Side-chain replacements in a minibinder against ribosomal protein eL22

The binder covers a surface of Schizosaccharomyces pombe large ribosomal subunit protein eL22 that is formed mostly by loops, where a tryptophan and several other hydrophobic side chains lie alongside two aspartates. All structures and binding effects described here are predicted by computation, and none has been measured.

Target sequence: MVKKNTKVSNKYIIDATAAVNDKIFDVAAFEKYLIDRIKVDGKTGNLGSSVVVSREGSSKIAVIAHIDFSGRYLKYLTKKFLKKHSLRDWLRVVSTKKGVYELRYYNVVVGNDEEEQ

Starting binder sequence: SEKERRLEEAVERAKQAIVNVKQRFEAIKRKFRRRGKRLRRKARREGLTKKVRRMIRDSRDSFEQTKETFYIILAIYKAELAQAKERLRRYRQ

Co-folded model of the target and the binder:
């Protein structure tokens, strides 16, 4: 994250609907995790107005970045959260379209069973 | 009828969801068994050092939390199956 004040915003969505419906994913805890862990200018706790993390409905998190902020970085933090909460064996982070990530259960079809995340 | 057909399909989807989560848990168990084997081999090679003991404990704790998650999901899916069956039963009356 090396550019800021571009006025162009990137909006990212993390959709946790399946896991929230099954009561194994705490959206509020994830929101707080992102607020606490996203680095701006190399520092955590430094979001200001540069990165806004908010709830979108009951099961989605929106991240709006007004600075250089990659979807890959968001995916990385999401995977770390899942690992911290012992959900990585249940949930993978899948890019469904540009800027939208879904927390999806592993399916029983060979090839996605153990590794993808 | 079309409504009965939809209700029957909901019962079958709920049954399949239970099968799927059980199958996923079996795959998870296999993963942790393989990790356990690697950790035992590491212990034989390096000794039961503080680091190795911590790795073993962490793997066990992670599996226990993962198992707890399985039972949470399973309970929900079983309740959904029961509800789908009851809706079908009431329609057929």
């Amino acid at each position: 994250m090396v550019k800021k004040n571009t006025k162009v915003s990137n909006k990212y969505i993390i959709d946790a609907t399946a896991a929230v419906n099954d009561k194994i994913f705490d959206v509020a805890a994830f929101e707080k995790y992102l607020i606490d862990r996203i680095k701006v200018d190399g520092k955590t706790g430094n979001l200001g107005s540069s990165v806004v993390v908010s709830r979108e409905g009951s099961s989605k998190i929106a991240v709006i970045a007004h600075i250089d902020f990659s979807g890959r970085y968001l995916k990385y933090l999401t995977k770390k959260f899942l690992k911290k909460h012992s959900l990585r064996d249940w949930l993978r982070v899948v890019s469904t379209k540009k800027g939208v990530y879904e927390l999806r259960y592993y399916n029983v079809v060979v090839g996605n069973d153990e590794e993808e995340q | 009828s079309e409504k009965e057909r939809r209700l029957e399909e909901a019962v079958e989807r709920a049954k399949q969801a239970i099968v799927n989560v059980k199958q996923r848990f079996e795959a998870i168990k296999r993963k942790f068994r393989r990790r356990g084997k690697r950790l035992r081999r590491k212990a034989r090679r390096e000794g039961l050092t503080k680091k190795v003991r911590r790795m073993i404990r962490d793997s066990r704790d992670s599996f226990e939390q993962t198992k707890e998650t399985f039972y949470i999901i399973l309970a929900i899916y079983k309740a959904e199956l029961a509800q789908a069956k009851e809706r079908l039963r009431r329609y057929r009356q």

The 93-residue binder meets this surface with two helices. Helix 1 lies against target D89, W90, Y106 and V108, while helix 2 runs from target S86 and W90 toward I24 and D22. Each trial modifies the working design, meaning the best variant so far. Residues belong to the binder unless identified as the target's.

1. I73->L alters a helix 2 residue that rests against target I24, W90 and Y105. The replacement is of interest because it improves predicted binding. L73 keeps all three contacts and also reaches target D22, although Q23 leaves target V108 and I76 leaves target K23. Moving the side-chain branch outward probably suits this patch. L73 is carried forward.

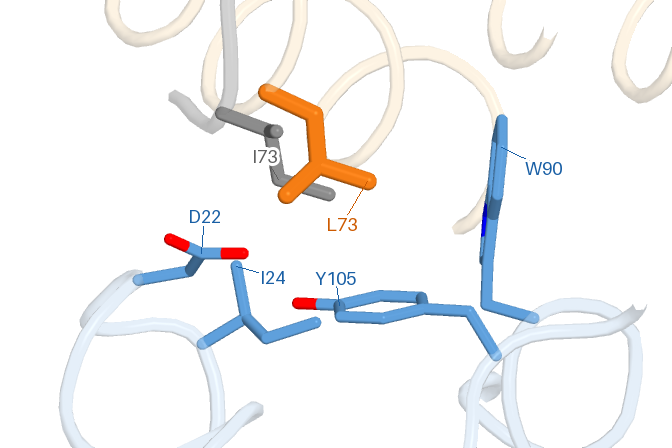
I73->L, with the old side chain in gray, the new one in orange, and target D22, I24, W90 and Y105 in blue. Throughout, dashed lines are the polar contacts of just the one model drawn; the text follows the consensus of the predictions, so the two can differ.

2. R24->Y replaces a helix 1 arginine that hydrogen-bonds to the backbone of target D89 and lies against target W90, Y106 and V108. Following this replacement, the binder is predicted to bind far more weakly. No reliable pose emerges, so contacts cannot explain the drop, but arginine's charge or flexibility may matter. R24 stays.

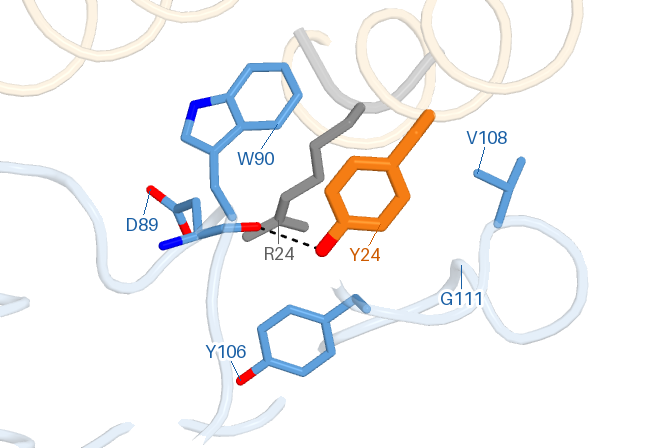
R24->Y beside target D89, W90, Y106 and V108.

3. V21->L, T66->S and T69->I change three residues around target W90, with T69 also touching target I24. With these replacements, the binder likely ranks far below the working design. L21 and I69 keep their partners and S66 adds a hydrogen bond to target W90, but R24 loses its bond to the target D89 backbone. Extra bulk at 21 or 69 may disturb the fit, though no replacement is isolated. None is kept.

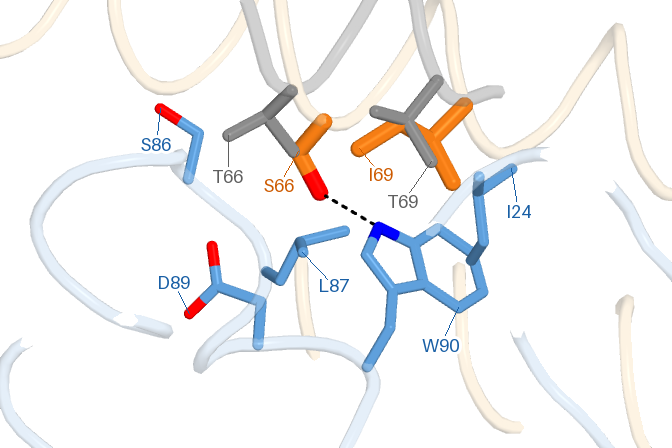
T69->I and T66->S near target I24, S86, D89 and W90.

4. T66->S and Y77->R both fall in helix 2, where T66 meets target W90 through packing and a backbone hydrogen bond, and Y77 hydrogen-bonds to target D22. According to the prediction, this variant binds better than the working design. S66 trades packing for a second hydrogen bond to the tryptophan, and R77 forms a salt bridge with target D22. Charge pairing is a plausible cause, but either replacement could contribute. Both are carried forward.

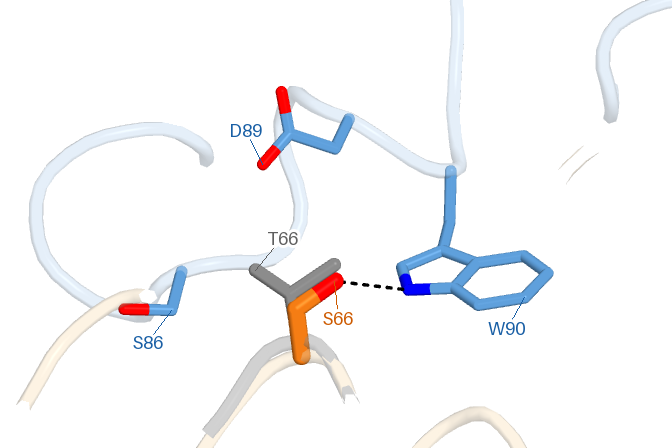
T66->S with target S86, D89 and W90.

5. R24->L, L73->V and R77->N alter, respectively, the hydrogen-bond donor to target D89, a residue touching target D22, I24, W90 and Y105, and the salt-bridge partner of target D22. The set is notable because it severely impairs predicted binding. The binder shifts, L24 cannot make the hydrogen bond, V73 reaches only target I24, and N77 bonds to the backbone of target D22. Lost charge and shorter reach may both contribute. The set is discarded.

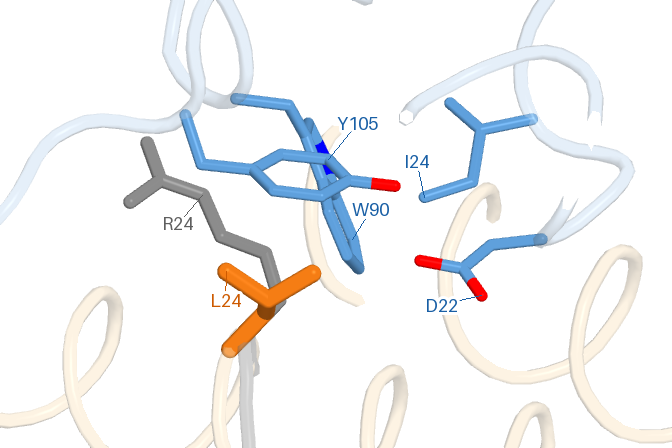
R24->L near target D22, I24, W90 and Y105, with the old binder superimposed on the new pose.

6. Q16->L changes a helix 1 residue with no stable target contact. Following the replacement, the binder is expected to bind about as strongly as before. L16 only grazes target V109, probably burying too little surface to matter. Q16 stays.

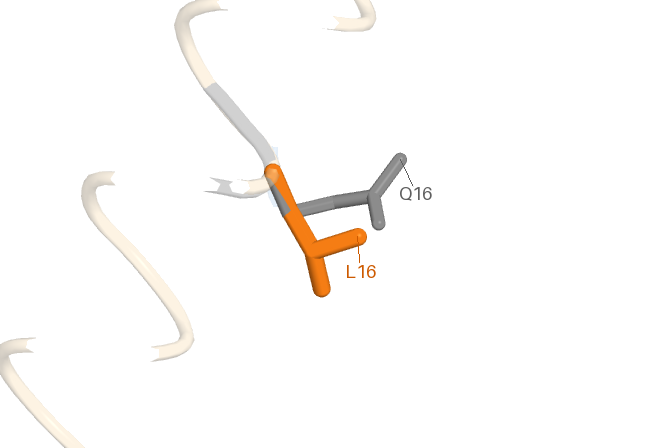
Q16->L, with the old binder superimposed on the new pose and no target residue near enough to draw.

7. E9->R reverses a helix 1 charge that has no steady partner, and S66->T replaces the serine doubly hydrogen-bonded to target W90. With this pair, the binder likely ranks alongside the working design. R9 forms a salt bridge with target D113, and T66 exchanges one hydrogen bond for packing. The target's acidic tail may be too mobile for the bridge to add much. Neither replacement is kept.

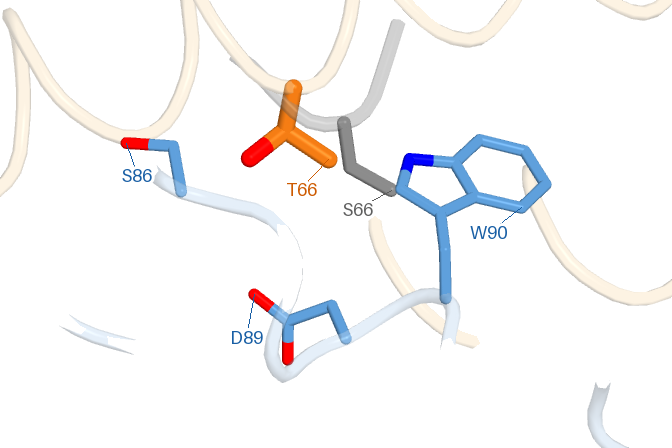
S66->T with target S86, D89 and W90.

8. F25->Y and F32->Y add hydroxyls to two helix 1 rings, the first against target W90 and the second just brushing target D89. According to the prediction, this variant binds much like the working design. Y25 keeps its packing and Y32 hydrogen-bonds to target D89, while T69 and I72 lose contact with target I24. Gains and losses may cancel, and both phenylalanines remain.

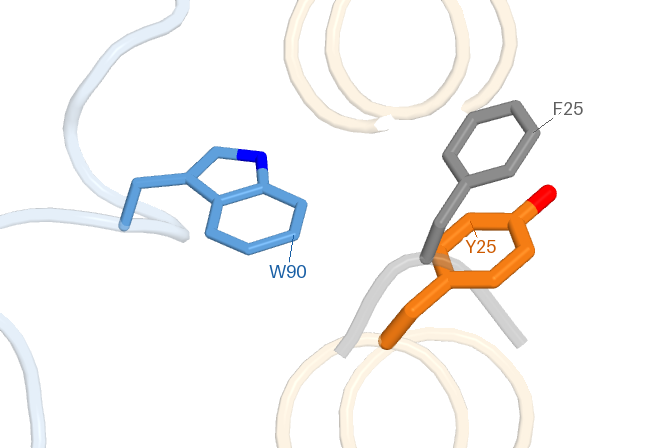
F25->Y beside target W90.

9. Q65->F replaces a helix 2 glutamine that touches and hydrogen-bonds to target S86. The trial is informative because predicted binding hardly moves. F65 rests on the same serine without the hydrogen bond, suggesting that the bond is dispensable or that ring packing compensates. Q65 stays.

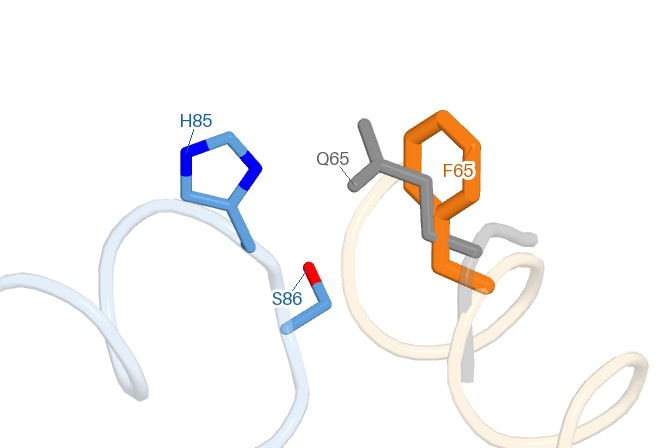
Q65->F beside target H85 and S86.

10. R24->M and Q65->E alter the residues that hydrogen-bond to the target D89 backbone and target S86, respectively. Following these replacements, the binder is predicted to bind more weakly. E65 preserves its contacts. M24 lies against target W90, Y105 and Y106 but lacks arginine's hydrogen bond, and target W90 loses its V21 contact and its backbone bond from S66. This points toward position 24, although the new charge at 65 cannot be excluded. Neither is kept.

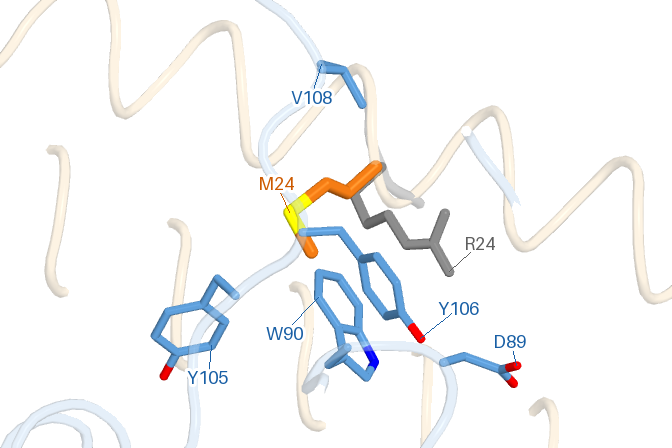
R24->M among target D89, W90, Y105, Y106 and V108.

11. I28->K replaces a helix 1 residue lying against target D89 and W90, and R77->Y replaces the salt-bridge partner of target D22. With both, the binder likely ranks far below the working design. The pose is too uncertain to assign contacts. Burying a charge beside the tryptophan and removing the bridge could each be costly. The pair is discarded.

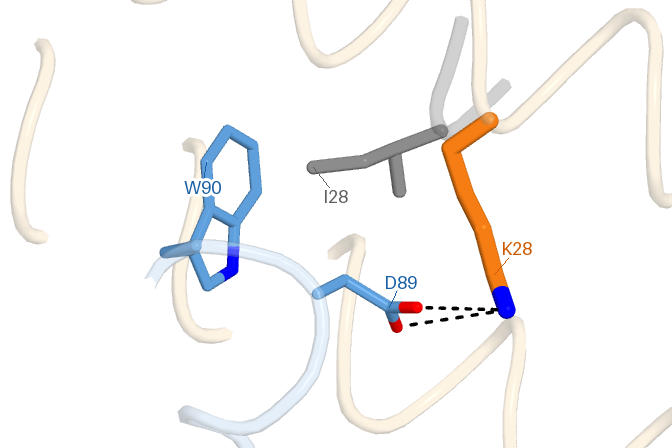
I28->K near target D89 and W90.

12. E9->R, Q23->E and S66->T change a residue without a steady partner, a helix 1 residue grazing target V108, and the serine bonded to target W90. According to the prediction, this variant binds slightly better than the working design. R9 finds no lasting contact, E23 settles against target V108, T66 packs against target W90, and R35 approaches the like-charged target K83. Only Q23->E distinguishes this variant from trial 7, so its closer packing may account for the small gain. All three are carried forward.

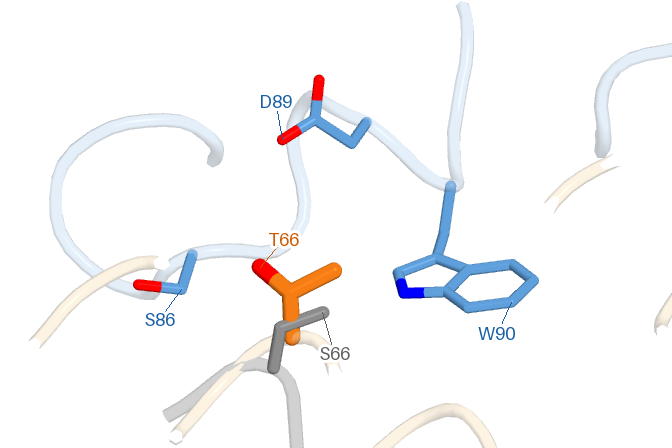
S66->T near target S86, D89 and W90.

13. E23->N shortens and neutralizes the residue against target V108. It merits attention because predicted binding is essentially unchanged. N23 makes the same contact, which suggests that a negative charge is unnecessary here. E23 stays.

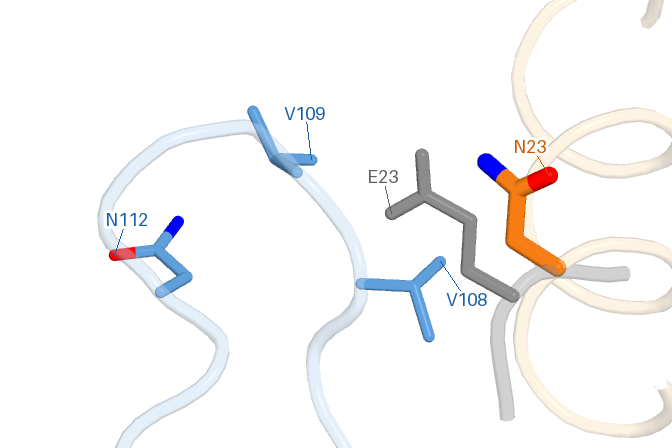
E23->N with target V108, V109 and N112.

14. Q16->L, N20->L and R24->Y run along helix 1, where Q16 has no stable contact, N20 brushes target V108, and R24 bonds to the target D89 backbone. Following these replacements, modelled binding is far weaker. The leucines make little or no contact, while Y24 keeps the backbone bond and adds one to target E115. These contacts do not explain the loss. Together with trial 2, the result suggests that arginine supplies more than a hydrogen bond, perhaps positive charge near target D89. None is kept.

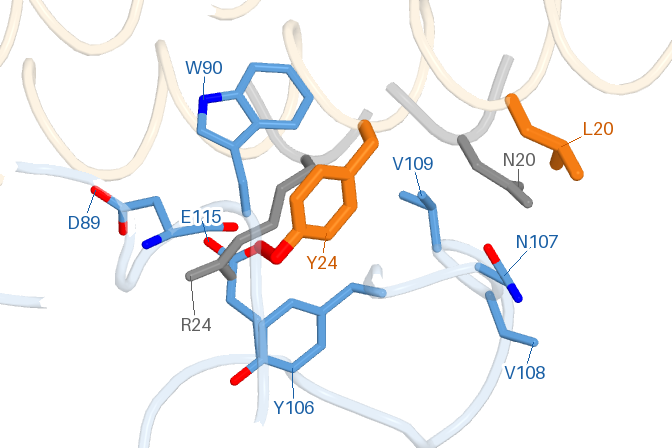
R24->Y and N20->L among target D89, W90, Y106, N107, V109 and E115.

15. Q16->A trims a residue with no steady partner, and T66->S removes a methyl group from the threonine against target W90. With this pair, the binder likely ranks level with the working design. A16 touches target V109, and S66 again swaps packing for a hydrogen bond, apparently an even exchange. The working design is unchanged.

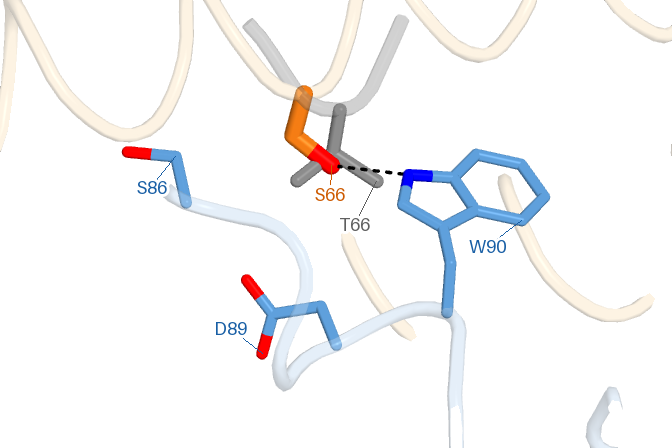
T66->S beside target S86, D89 and W90.

16. R35->Y removes a helix 1 positive charge close to target K83. According to the prediction, the variant binds about as well as the working design. Y35 has no persistent target contact, and the repulsion it relieves is probably weak. R35 stays.

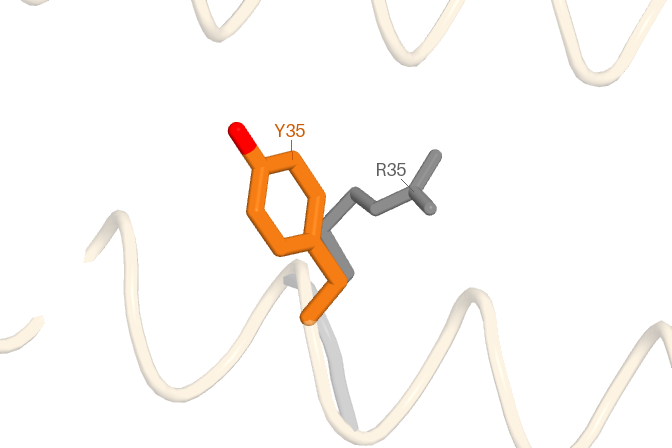
R35->Y, with the old binder superimposed on the new pose and no target residue near enough to draw.

17. Q16->L and F25->Y change a residue lacking stable contacts and a ring against target W90. The pair is worth noting because it leaves predicted binding about the same. L16 lies against target V109 and Y25 retains the tryptophan contact. As in trials 6 and 8, peripheral packing and an added hydroxyl seem to count for little. Neither is kept.

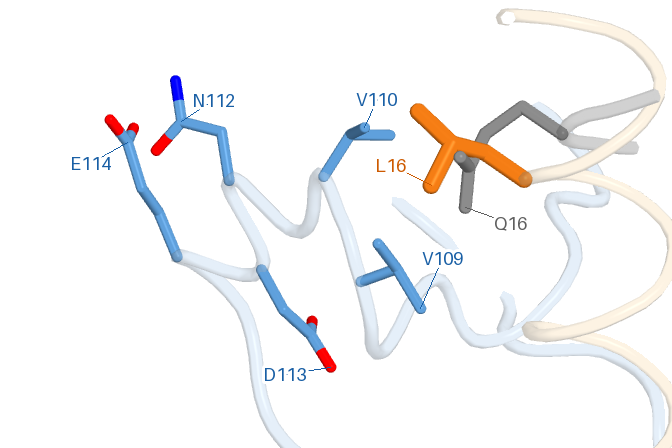
Q16->L near target V109, V110, N112, D113 and E114.

The best design overall is that of trial 12, which differs from the start by E9->R, Q23->E, I73->L and Y77->R. It is predicted to bind far better than the starting design, and its interface is modelled with confidence.

Final binder sequence: SEKERRLERAVERAKQAIVNVKERFEAIKRKFRRRGKRLRRKARREGLTKKVRRMIRDSRDSFEQTKETFYILLAIRKAELAQAKERLRRYRQ

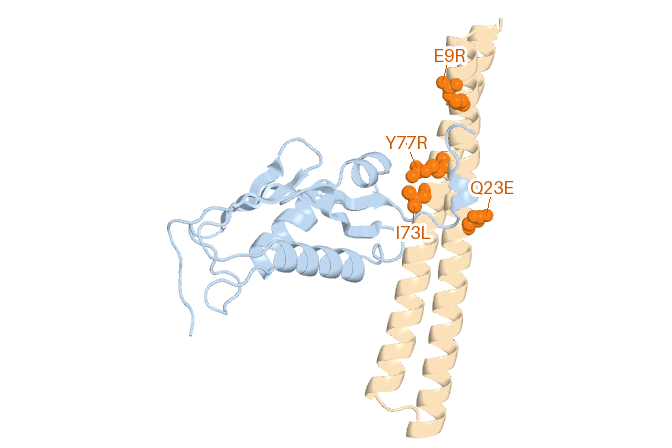
The final complex, with the target in pale blue, the binder in pale orange, and side chains that differ from the start as orange spheres.

The predictions favor a binder that surrounds target W90 with V21, F25, I28, T69, F70 and L73, together with either threonine or serine at 66. Leucine outperforms isoleucine at 73, where it also touches target D22, I24 and Y105. The favored design places positive side chains by the target's two aspartates: R24 and K31 at target D89, and R77 at target D22, although R77 is never tested alone. The replacements tried at 9, 16, 23, 25, 32 and 35, and phenylalanine at 65, appear to matter little, as do added contacts with the target's acidic tail.

The clearest change to avoid is loss of R24, since every variant lacking it has weaker predicted binding. On the less direct evidence of combined replacements, the predictions also disfavor extra bulk at 21 and 69, lysine at 28, and shorter side chains at 73 and 77.